Researcher: The starting design is a 92-residue minibinder against Fas-associated via death domain (FADD) from Acanthomorphata.

Target: MSADPFKQKLLQVSNQLTESQLKDLTFLCGFIGKARLEKITQGYELFEVLIERKKIQHDDAVFLSDLLTQVGRSDLSDLFTTGNLGPTGGPNDPRDAEGVNINLAAEVIAEHLGRNWRKLARKLGLSEVKIKNIERRGQQMDLEEVAMEVVREWRSTRRGEAKAEHLLVALRACEMNLTAEKVEERLREASEQ

Starting binder: GKEELKKEYLEDREEIIKNVKKEFKEQVEKGRELVYKIYKDEIENSDDKEEAIKKYENALGINFYLNKELAEEKLYDSLDDNEEDYLEKLNQ

In silico complex, binder last:
């Protein structure tokens, strides 16, 4: 209980919400269903439902941060988004060193991944909704473009925590070891500048 | 027969798409009304109205984006369930 920093932060947020703000948050969460929403009287009860529905977790609370912004509590939303922003960059900024590494890895993956892009996407943790959205758009794309879209979507969901090493781990988990070796080679070449 | 099962599948599919689109539009509008209610007093009373308007516009963008993601999730889950049900009936 007291040893779970994420739950402690959720309780901190819950204690700072007004009744009106909680009503606004539950209103925006219509997907939970009216019967369940009517039983919520404290913020942490809503947050437990969001955890149950996999909308938030300790390393990805953007959904709640966005809800808090919608109800005018950006001061609370900042508790969930700190640590990923520099003075000159934001999430998915291709200019930082890790962003460069991810772009290099993505180029190699696009060249060699082929038809098995869904396996990689799942190992990267993309939701089935995102995968089906990519599949739908991919009817208008070649396989290299689809692979680039997979990396782009993964990078977006990681909110600046994305690293090229995560791609390597996922490739090896997919038994795409040749592609992983080519990514490592490309990254090694870039570091030798 | 198989023709009747396919007709039912296609009709259910169209109904799913129609209902998700309707729900999406309703949820976006409800959220837009709420965001306006929340931010209108800040805009009217702010010393820096330009910043207050930027915050409001950001919240509107978040409202649209979140509802779009929720609608897409529901759409594709529902379409998959409908297709699985159809394929199961074909293989009975």
């Amino acid at each position: 209980m007291s040893a779970d920093p994420f739950k402690q932060k959720l309780l901190q947020v819950s204690n700072q919400l007004t009744e009106s703000q909680l009503k606004d948050l539950t209103f925006l969460c219509g997907f939970i269903g009216k019967a369940r929403l009517e039983k919520i009287t404290q913020g942490y009860e809503l947050f437990e439902v969001l955890i149950e529905r996999k909308k938030i977790q300790h390393d990805d609370a953007v959904f709640l941060s966005d809800l808090l912004t919608q109800v005018g509590r950006s001061d609370l939303s900042d508790l969930f988004t700190t640590g990923n922003l520099g003075p000159t960059g934001g999430p998915n900024d291709p200019r930082d060193a890790e962003g460069v590494n991810i772009n290099l890895a993505a180029e190699v993956i696009a060249e060699h991944l082929g038809r098995n892009w869904r396996k990689l996407a799942r190992k990267l943790g993309l939701s089935e909704v995102k995968i089906k959205n990519i599949e739908r758009r991919g009817q208008q794309m070649d396989l290299e473009e689809v692979a680039m879209e997979v990396v782009r979507e993964w990078r977006s969901t990681r909110r600046g925590e994305a690293k090229a090493e995560h791609l390597l781990v996922a490739l090896r988990a997919c038994e795409m070891n040749l592609t992983a070796e080519k990514v490592e080679e490309r990254l090694r070449e870039a570091s030798e500048q | 027969g198989k023709e009747e099962l396919k007709k039912e599948y296609l009709e259910d599919r169209e109904e799913i798409i129609k209902n998700v689109k309707k729900e999406f539009k309703e949820q976006v509008e409800k959220g837009r009304e709420l965001v306006y209610k929340i931010y209108k007093d800040e805009i009217e009373n702010s010393d820096d109205k330009e910043e207050a308007i930027k915050k409001y516009e950001n919240a509107l963008g978040i409202n649209f984006y979140l509802n779009k993601e929720l609608a897409e999730e529901k759409l594709y889950d529902s379409l998959d369930d409908n297709e699985e049900d159809y394929l199961e009936k074909l293989n009975q």

How does it sit?

Modeller: Two binder helices lie against a mostly helical surface. On helix 1, K30 and L34 cover target F27, with L34 also reaching D24 and L28, while I38 meets target V71 and Y39 hydrogen-bonds to the backbone of target T69. On helix 2, I62 and N63 engage target Q70, L66 and L70 rest on target F63, and E73 pairs with target K55. All structures and binding effects here come from computation, not measurement.

Researcher: Taking that as the incumbent, the best design so far, what does Y39->F do?

Modeller: The calculation strongly disfavors it. Binder Y39 lies against target G72 and bonds to the T69 backbone. Phenylalanine lacks only the hydroxyl, yet the design has no reliable placement, which suggests that this hydrogen bond is an anchor.

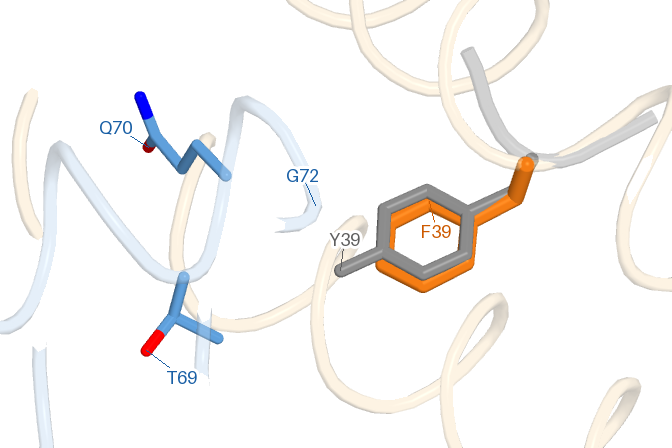
Y39->F near target T69, Q70 and G72, with the old side chain gray, the new one orange and target residues blue. The close-ups each come from a single predicted structure, whose polar contacts are dashed; the description keeps to bonds found in a majority of the models.

Researcher: And V35->P?

Modeller: It is heavily disfavored. Binder V35 only grazes target Q70, but it sits within helix 1, where proline would interrupt backbone hydrogen bonding. That may be why no dependable complex emerges.

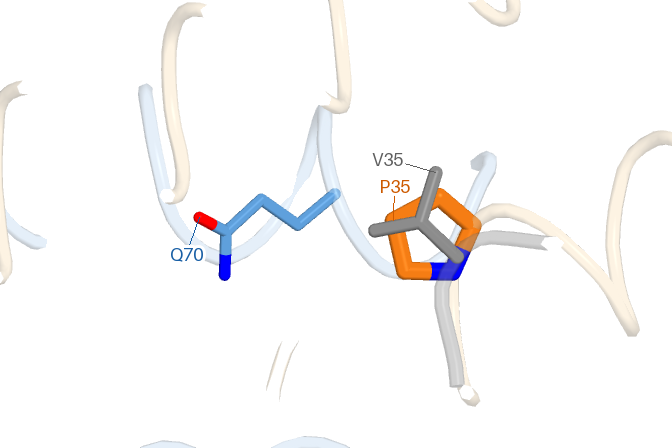
V35->P beside target Q70.

Researcher: What about I62->F + E73->N?

Modeller: The pair is sharply disfavored, and its placement is uncertain. Binder I62 fits against target D66, T69 and Q70, where a ring may be too bulky. Asparagine also removes the charge that binder E73 offers target K55. Either substitution could be responsible.

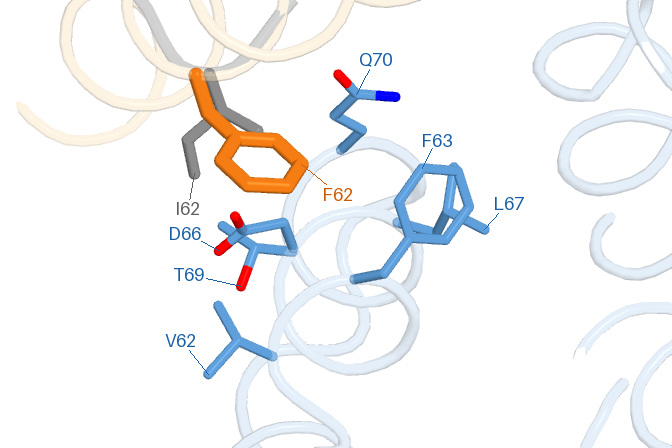
I62->F among target F63, D66, T69 and Q70.

Researcher: How does G31->I + E72->L fare?

Modeller: The calculation disfavors it by a wide margin and cannot place it confidently. Binder G31 just brushes target L28, so a branched side chain might crowd the interface. Binder E72 has no stable target contact, but its share cannot be separated.

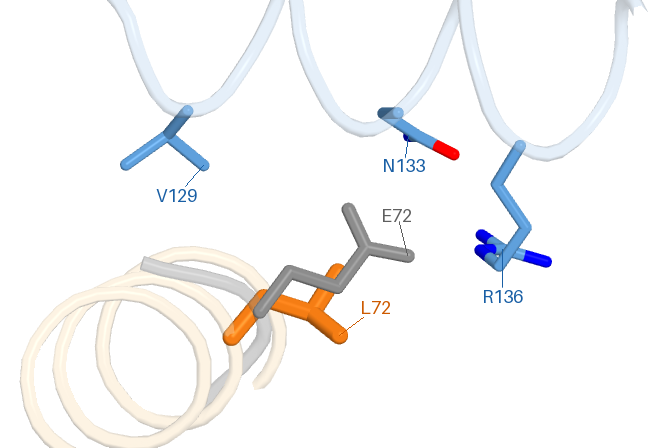
E72->L with target V129, N133 and R136.

Researcher: And A59->G + E72->I?

Modeller: This too is strongly disfavored, with no trustworthy pose. Binder A59 lightly touches target T69 and Q70, and binder E72 holds nothing steadily, so contacts explain little. Glycine may loosen helix 2, or a hydrophobic residue may suit position 72 poorly.

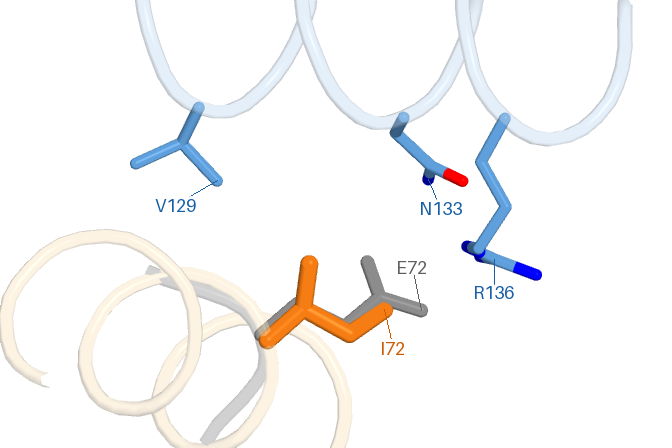
E72->I with target V129, N133 and R136.

Researcher: What happens with V35->R?

Modeller: It is greatly disfavored, leaving the binding arrangement unresolved. Arginine generally suits helices, so the likelier difficulty is fitting a long, charged side chain where valine sits close to target Q70.

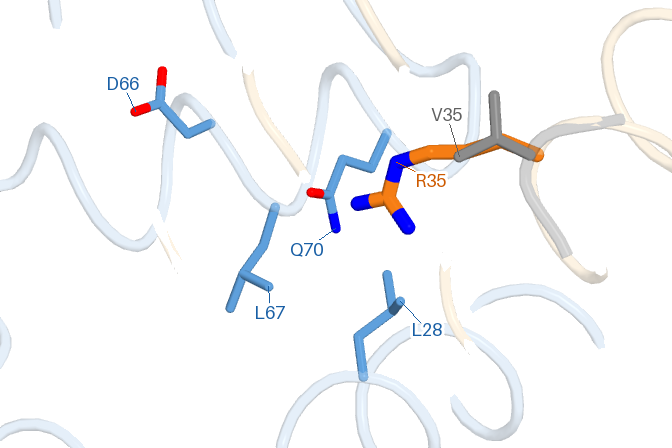
V35->R near target L28, D66, L67 and Q70.

Researcher: What about K37->R?

Modeller: The calculation favors it, and it becomes the incumbent. On helix 1, lysine scarcely reaches target D24, whereas arginine forms a salt bridge with it. The broad guanidinium group suits a carboxylate, although the binder also shifts, so the bridge may not explain the gain.

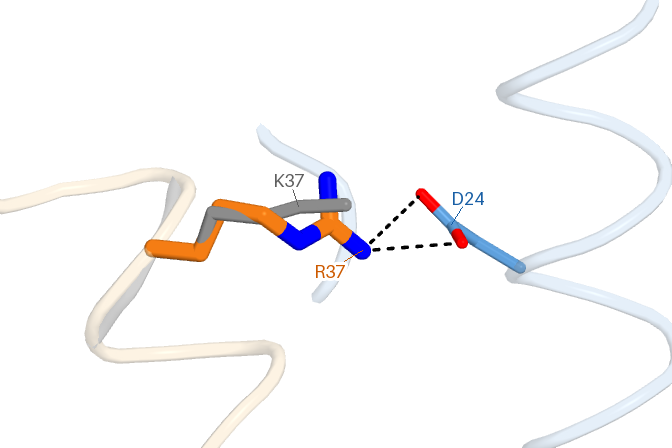
K37->R beside target D24.

Researcher: And L34->I + N67->T?

Modeller: This design is strongly favored, and both substitutions carry forward. Binder I34 keeps leucine's contacts with target D24 and F27 but leaves L28. On helix 2, T67 meets target F31, where asparagine had no steady partner, and binder Q27 gains contact with target F27. Better coverage of these two rings plausibly helps, though neither substitution can be credited alone.

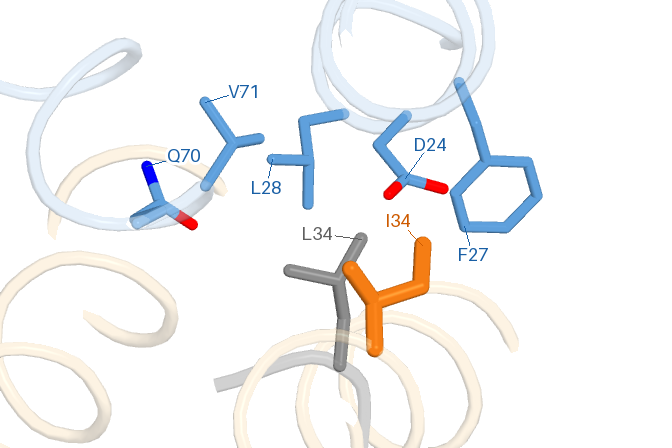
L34->I among target D24, F27, L28, Q70 and V71.

Researcher: How does E23->D + I38->T compare?

Modeller: The calculation has no real preference, so the incumbent stays. The shorter aspartate loses binder E23's contact with target F31, while threonine still meets target V71. Binder Q27, T67 and A71 also leave F31, perhaps offset by binder I34 reaching target L28 and binder L70 reaching target C29.

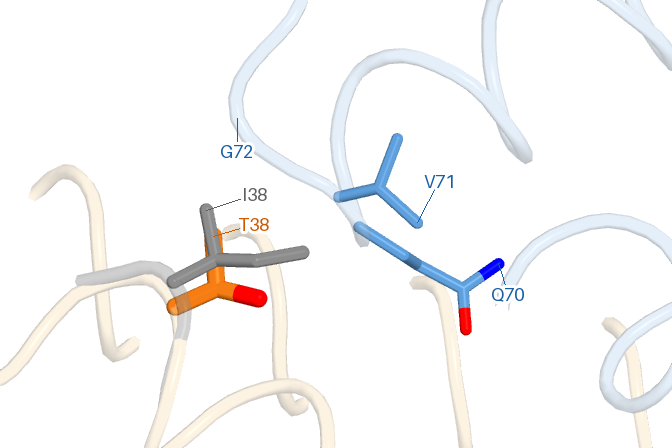
I38->T near target Q70, V71 and G72.

Researcher: What does K30->Y + L70->F do?

Modeller: It is heavily disfavored. Binder Y30 rests on target F27 as lysine does, and binder F70 adds target C29 to leucine's partners, F31 and F63. However, the binder moves: its Q27 and I34 lose target F27, and its T67 loses F31. The larger rings may displace their neighbours.

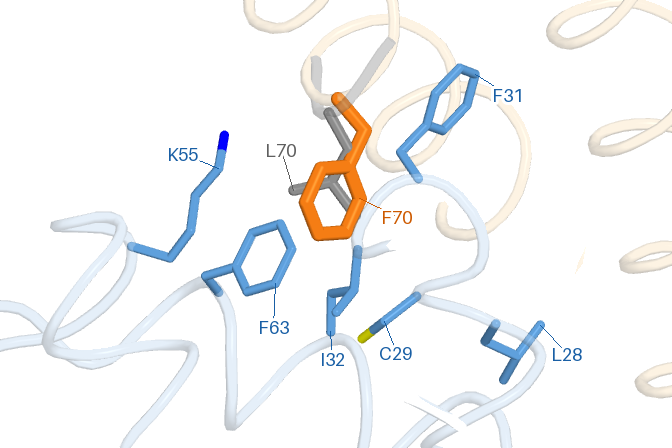
L70->F among target C29, F31, I32 and F63.

Researcher: And I38->A + D80->E?

Modeller: Favored by the calculation, this becomes the incumbent. Alanine still touches target V71, and binder I34 regains target L28, although binder T67 loses target F31. Position 80 on helix 2 has no lasting contact either way. A smaller residue at 38 may let helix 1 settle, but its effect is not isolated.

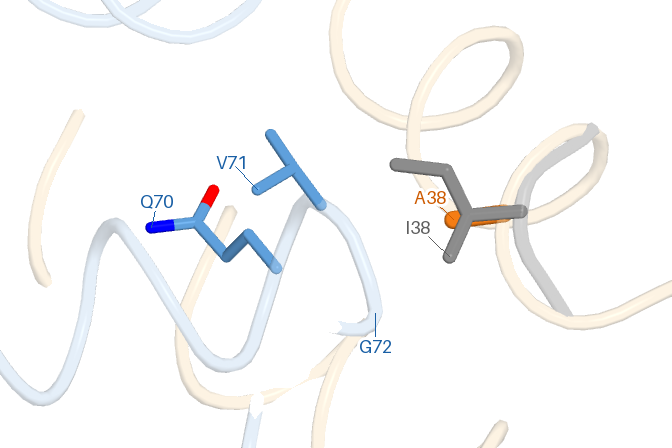
I38->A near target Q70, V71 and G72.

Researcher: What about L70->W + Y76->L?

Modeller: The calculation disfavors it. In the incumbent, L70 touches target F31, I32 and F63, whereas tryptophan keeps only F31. The binder shifts, and its E23, Q27 and A71 all lose that ring. Binder position 76 has no steady contact before or after, so excess bulk at 70 is a plausible cause.

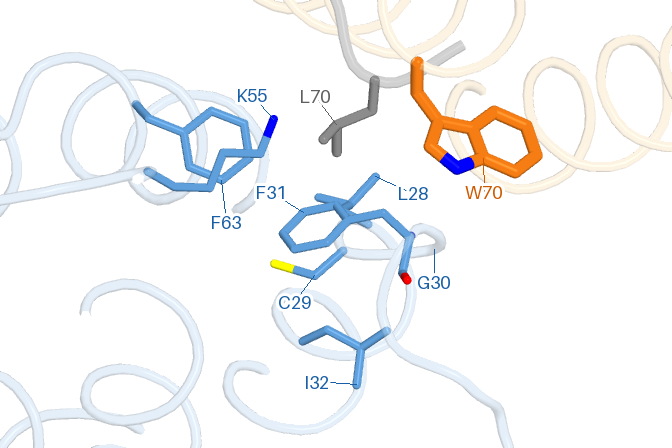
L70->W among target F31, I32, K55 and F63.

Researcher: How about L66->Q + K68->R?

Modeller: It comes out about level and is not kept. In a shifted pose, binder Q66 retains leucine's contact with target F63, adds L67, and hydrogen-bonds to target Q70 and the F63 backbone. Binder position 68 remains unengaged. The new bonds may only repay the cost of taking an amide out of water.

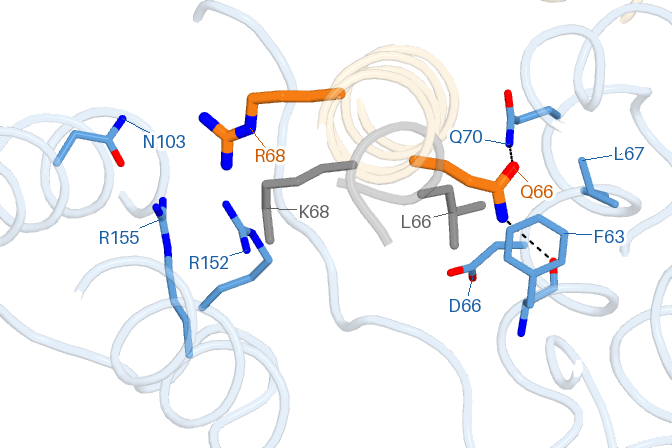
L66->Q + K68->R with target F63, D66, L67, Q70, N103, R152 and R155.

Researcher: And E72->Q + E80->D?

Modeller: Neither favored nor disfavored, it leaves the incumbent in place. These helix 2 positions have no persistent target partner in either form, and the charge at 72 appears dispensable.

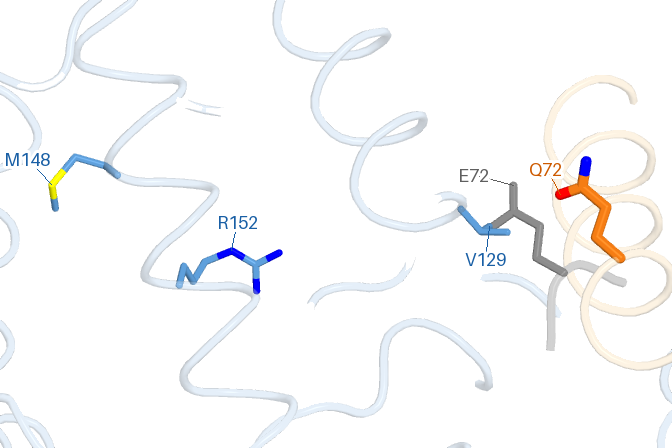
E72->Q with target V129, M148 and R152.

Researcher: What happens with I34->N + G61->L?

Modeller: The calculation strongly disfavors it and finds no convincing pose. Binder I34 covers target D24, F27 and L28, a largely hydrophobic patch that asparagine probably suits poorly. Binder G61 has no steady target contact, but leucine there could disturb the binder's own packing.

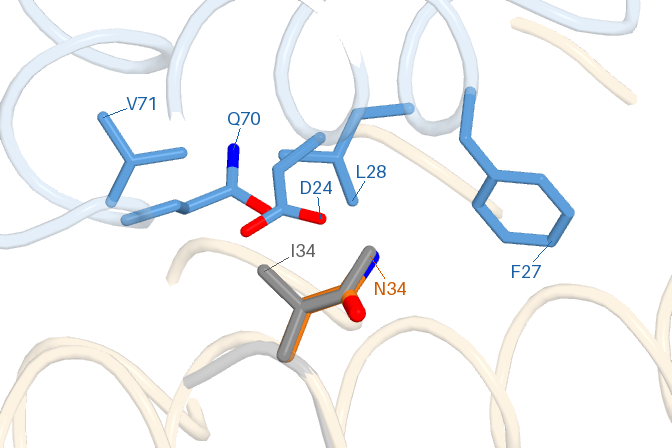
I34->N among target D24, F27, L28, Q70 and V71.

Researcher: How does I53->E + A59->T fare?

Modeller: It is roughly tied with the incumbent, which stays. Threonine turns alanine's light touch on target T69 and Q70 into fuller packing, but the pose moves and binder I62 loses T69, possibly an even trade. Binder position 53 stays out of contact.

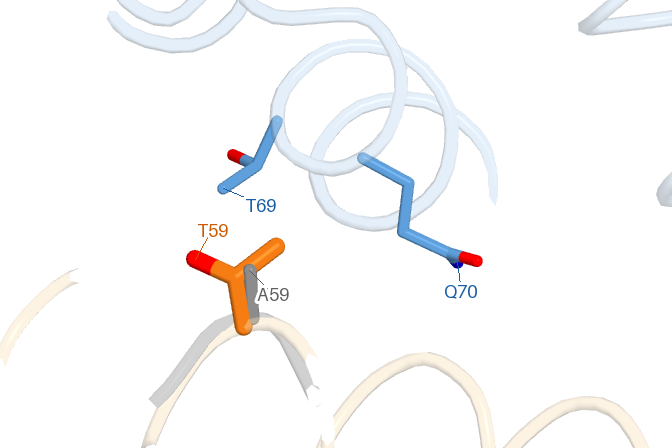
A59->T beside target T69 and Q70.

Researcher: And R37->I?

Modeller: The calculation is essentially indifferent, so R37 is retained. Isoleucine gives up the salt bridge to target D24 and makes no steady contact in its place. Although arginine is favored over lysine in the earlier background, its bridge seems unnecessary in this one.

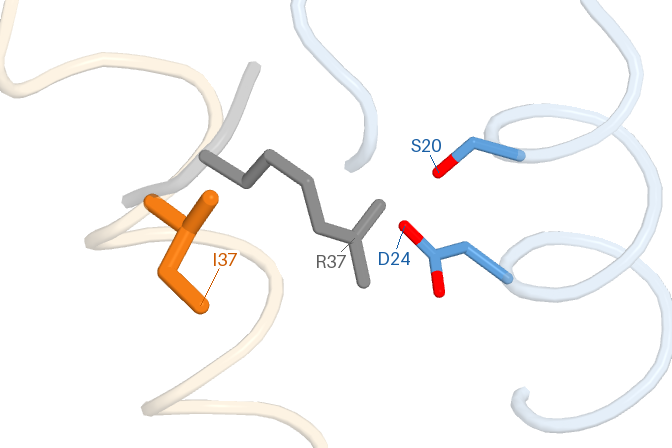
R37->I near target S20 and D24.

Researcher: Which design is best overall?

Modeller: The one carrying L34->I + K37->R + I38->A + N67->T + D80->E. It is strongly favored over the start, and its interface is predicted with confidence.

Its sequence: GKEELKKEYLEDREEIIKNVKKEFKEQVEKGREIVYRAYKDEIENSDDKEEAIKKYENALGINFYLTKELAEEKLYDSLEDNEEDYLEKLNQ

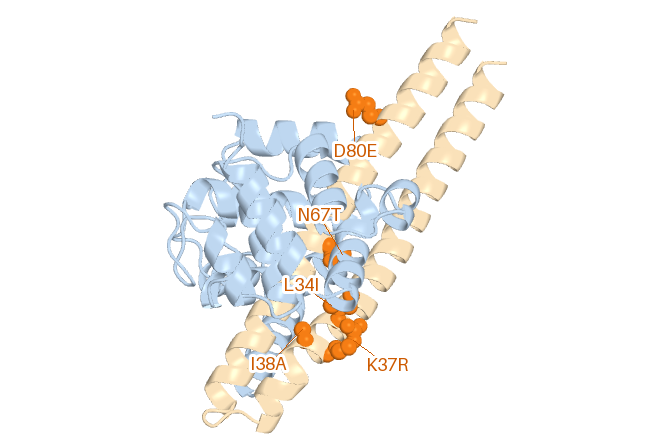
The final complex, with the target pale blue, the binder pale orange and side chains that differ from the start as orange spheres.

Researcher: What does this target want from a binder?

Modeller: The predictions favor covering its aromatic patch with moderately sized side chains. Binder I34 supplies an aliphatic group for target F27 and L28, and binder L70 does so for target F31, I32 and F63. Around them, binder Q27 and K30 cover F27, while binder E23, Q27, A71 and K74 surround F31.

Near target T69 to G72, they favor tyrosine at binder 39 for its hydrogen bond, with compact V35 and A38 alongside and binder I62 and N63 against target Q70. Binder E23, R37 and E73 form salt bridges with target K34, D24 and K55 respectively, though R37 is replaceable. Binder 66 accepts leucine or glutamine.

The predictions argue against losing the hydroxyl at binder 39 or placing proline or arginine at 35. Less certainly, because the substitutions come in pairs, they also disfavor rings at 62 or 70, bulk at 31, a polar residue at 34, glycine at 59 and hydrophobic residues at 72.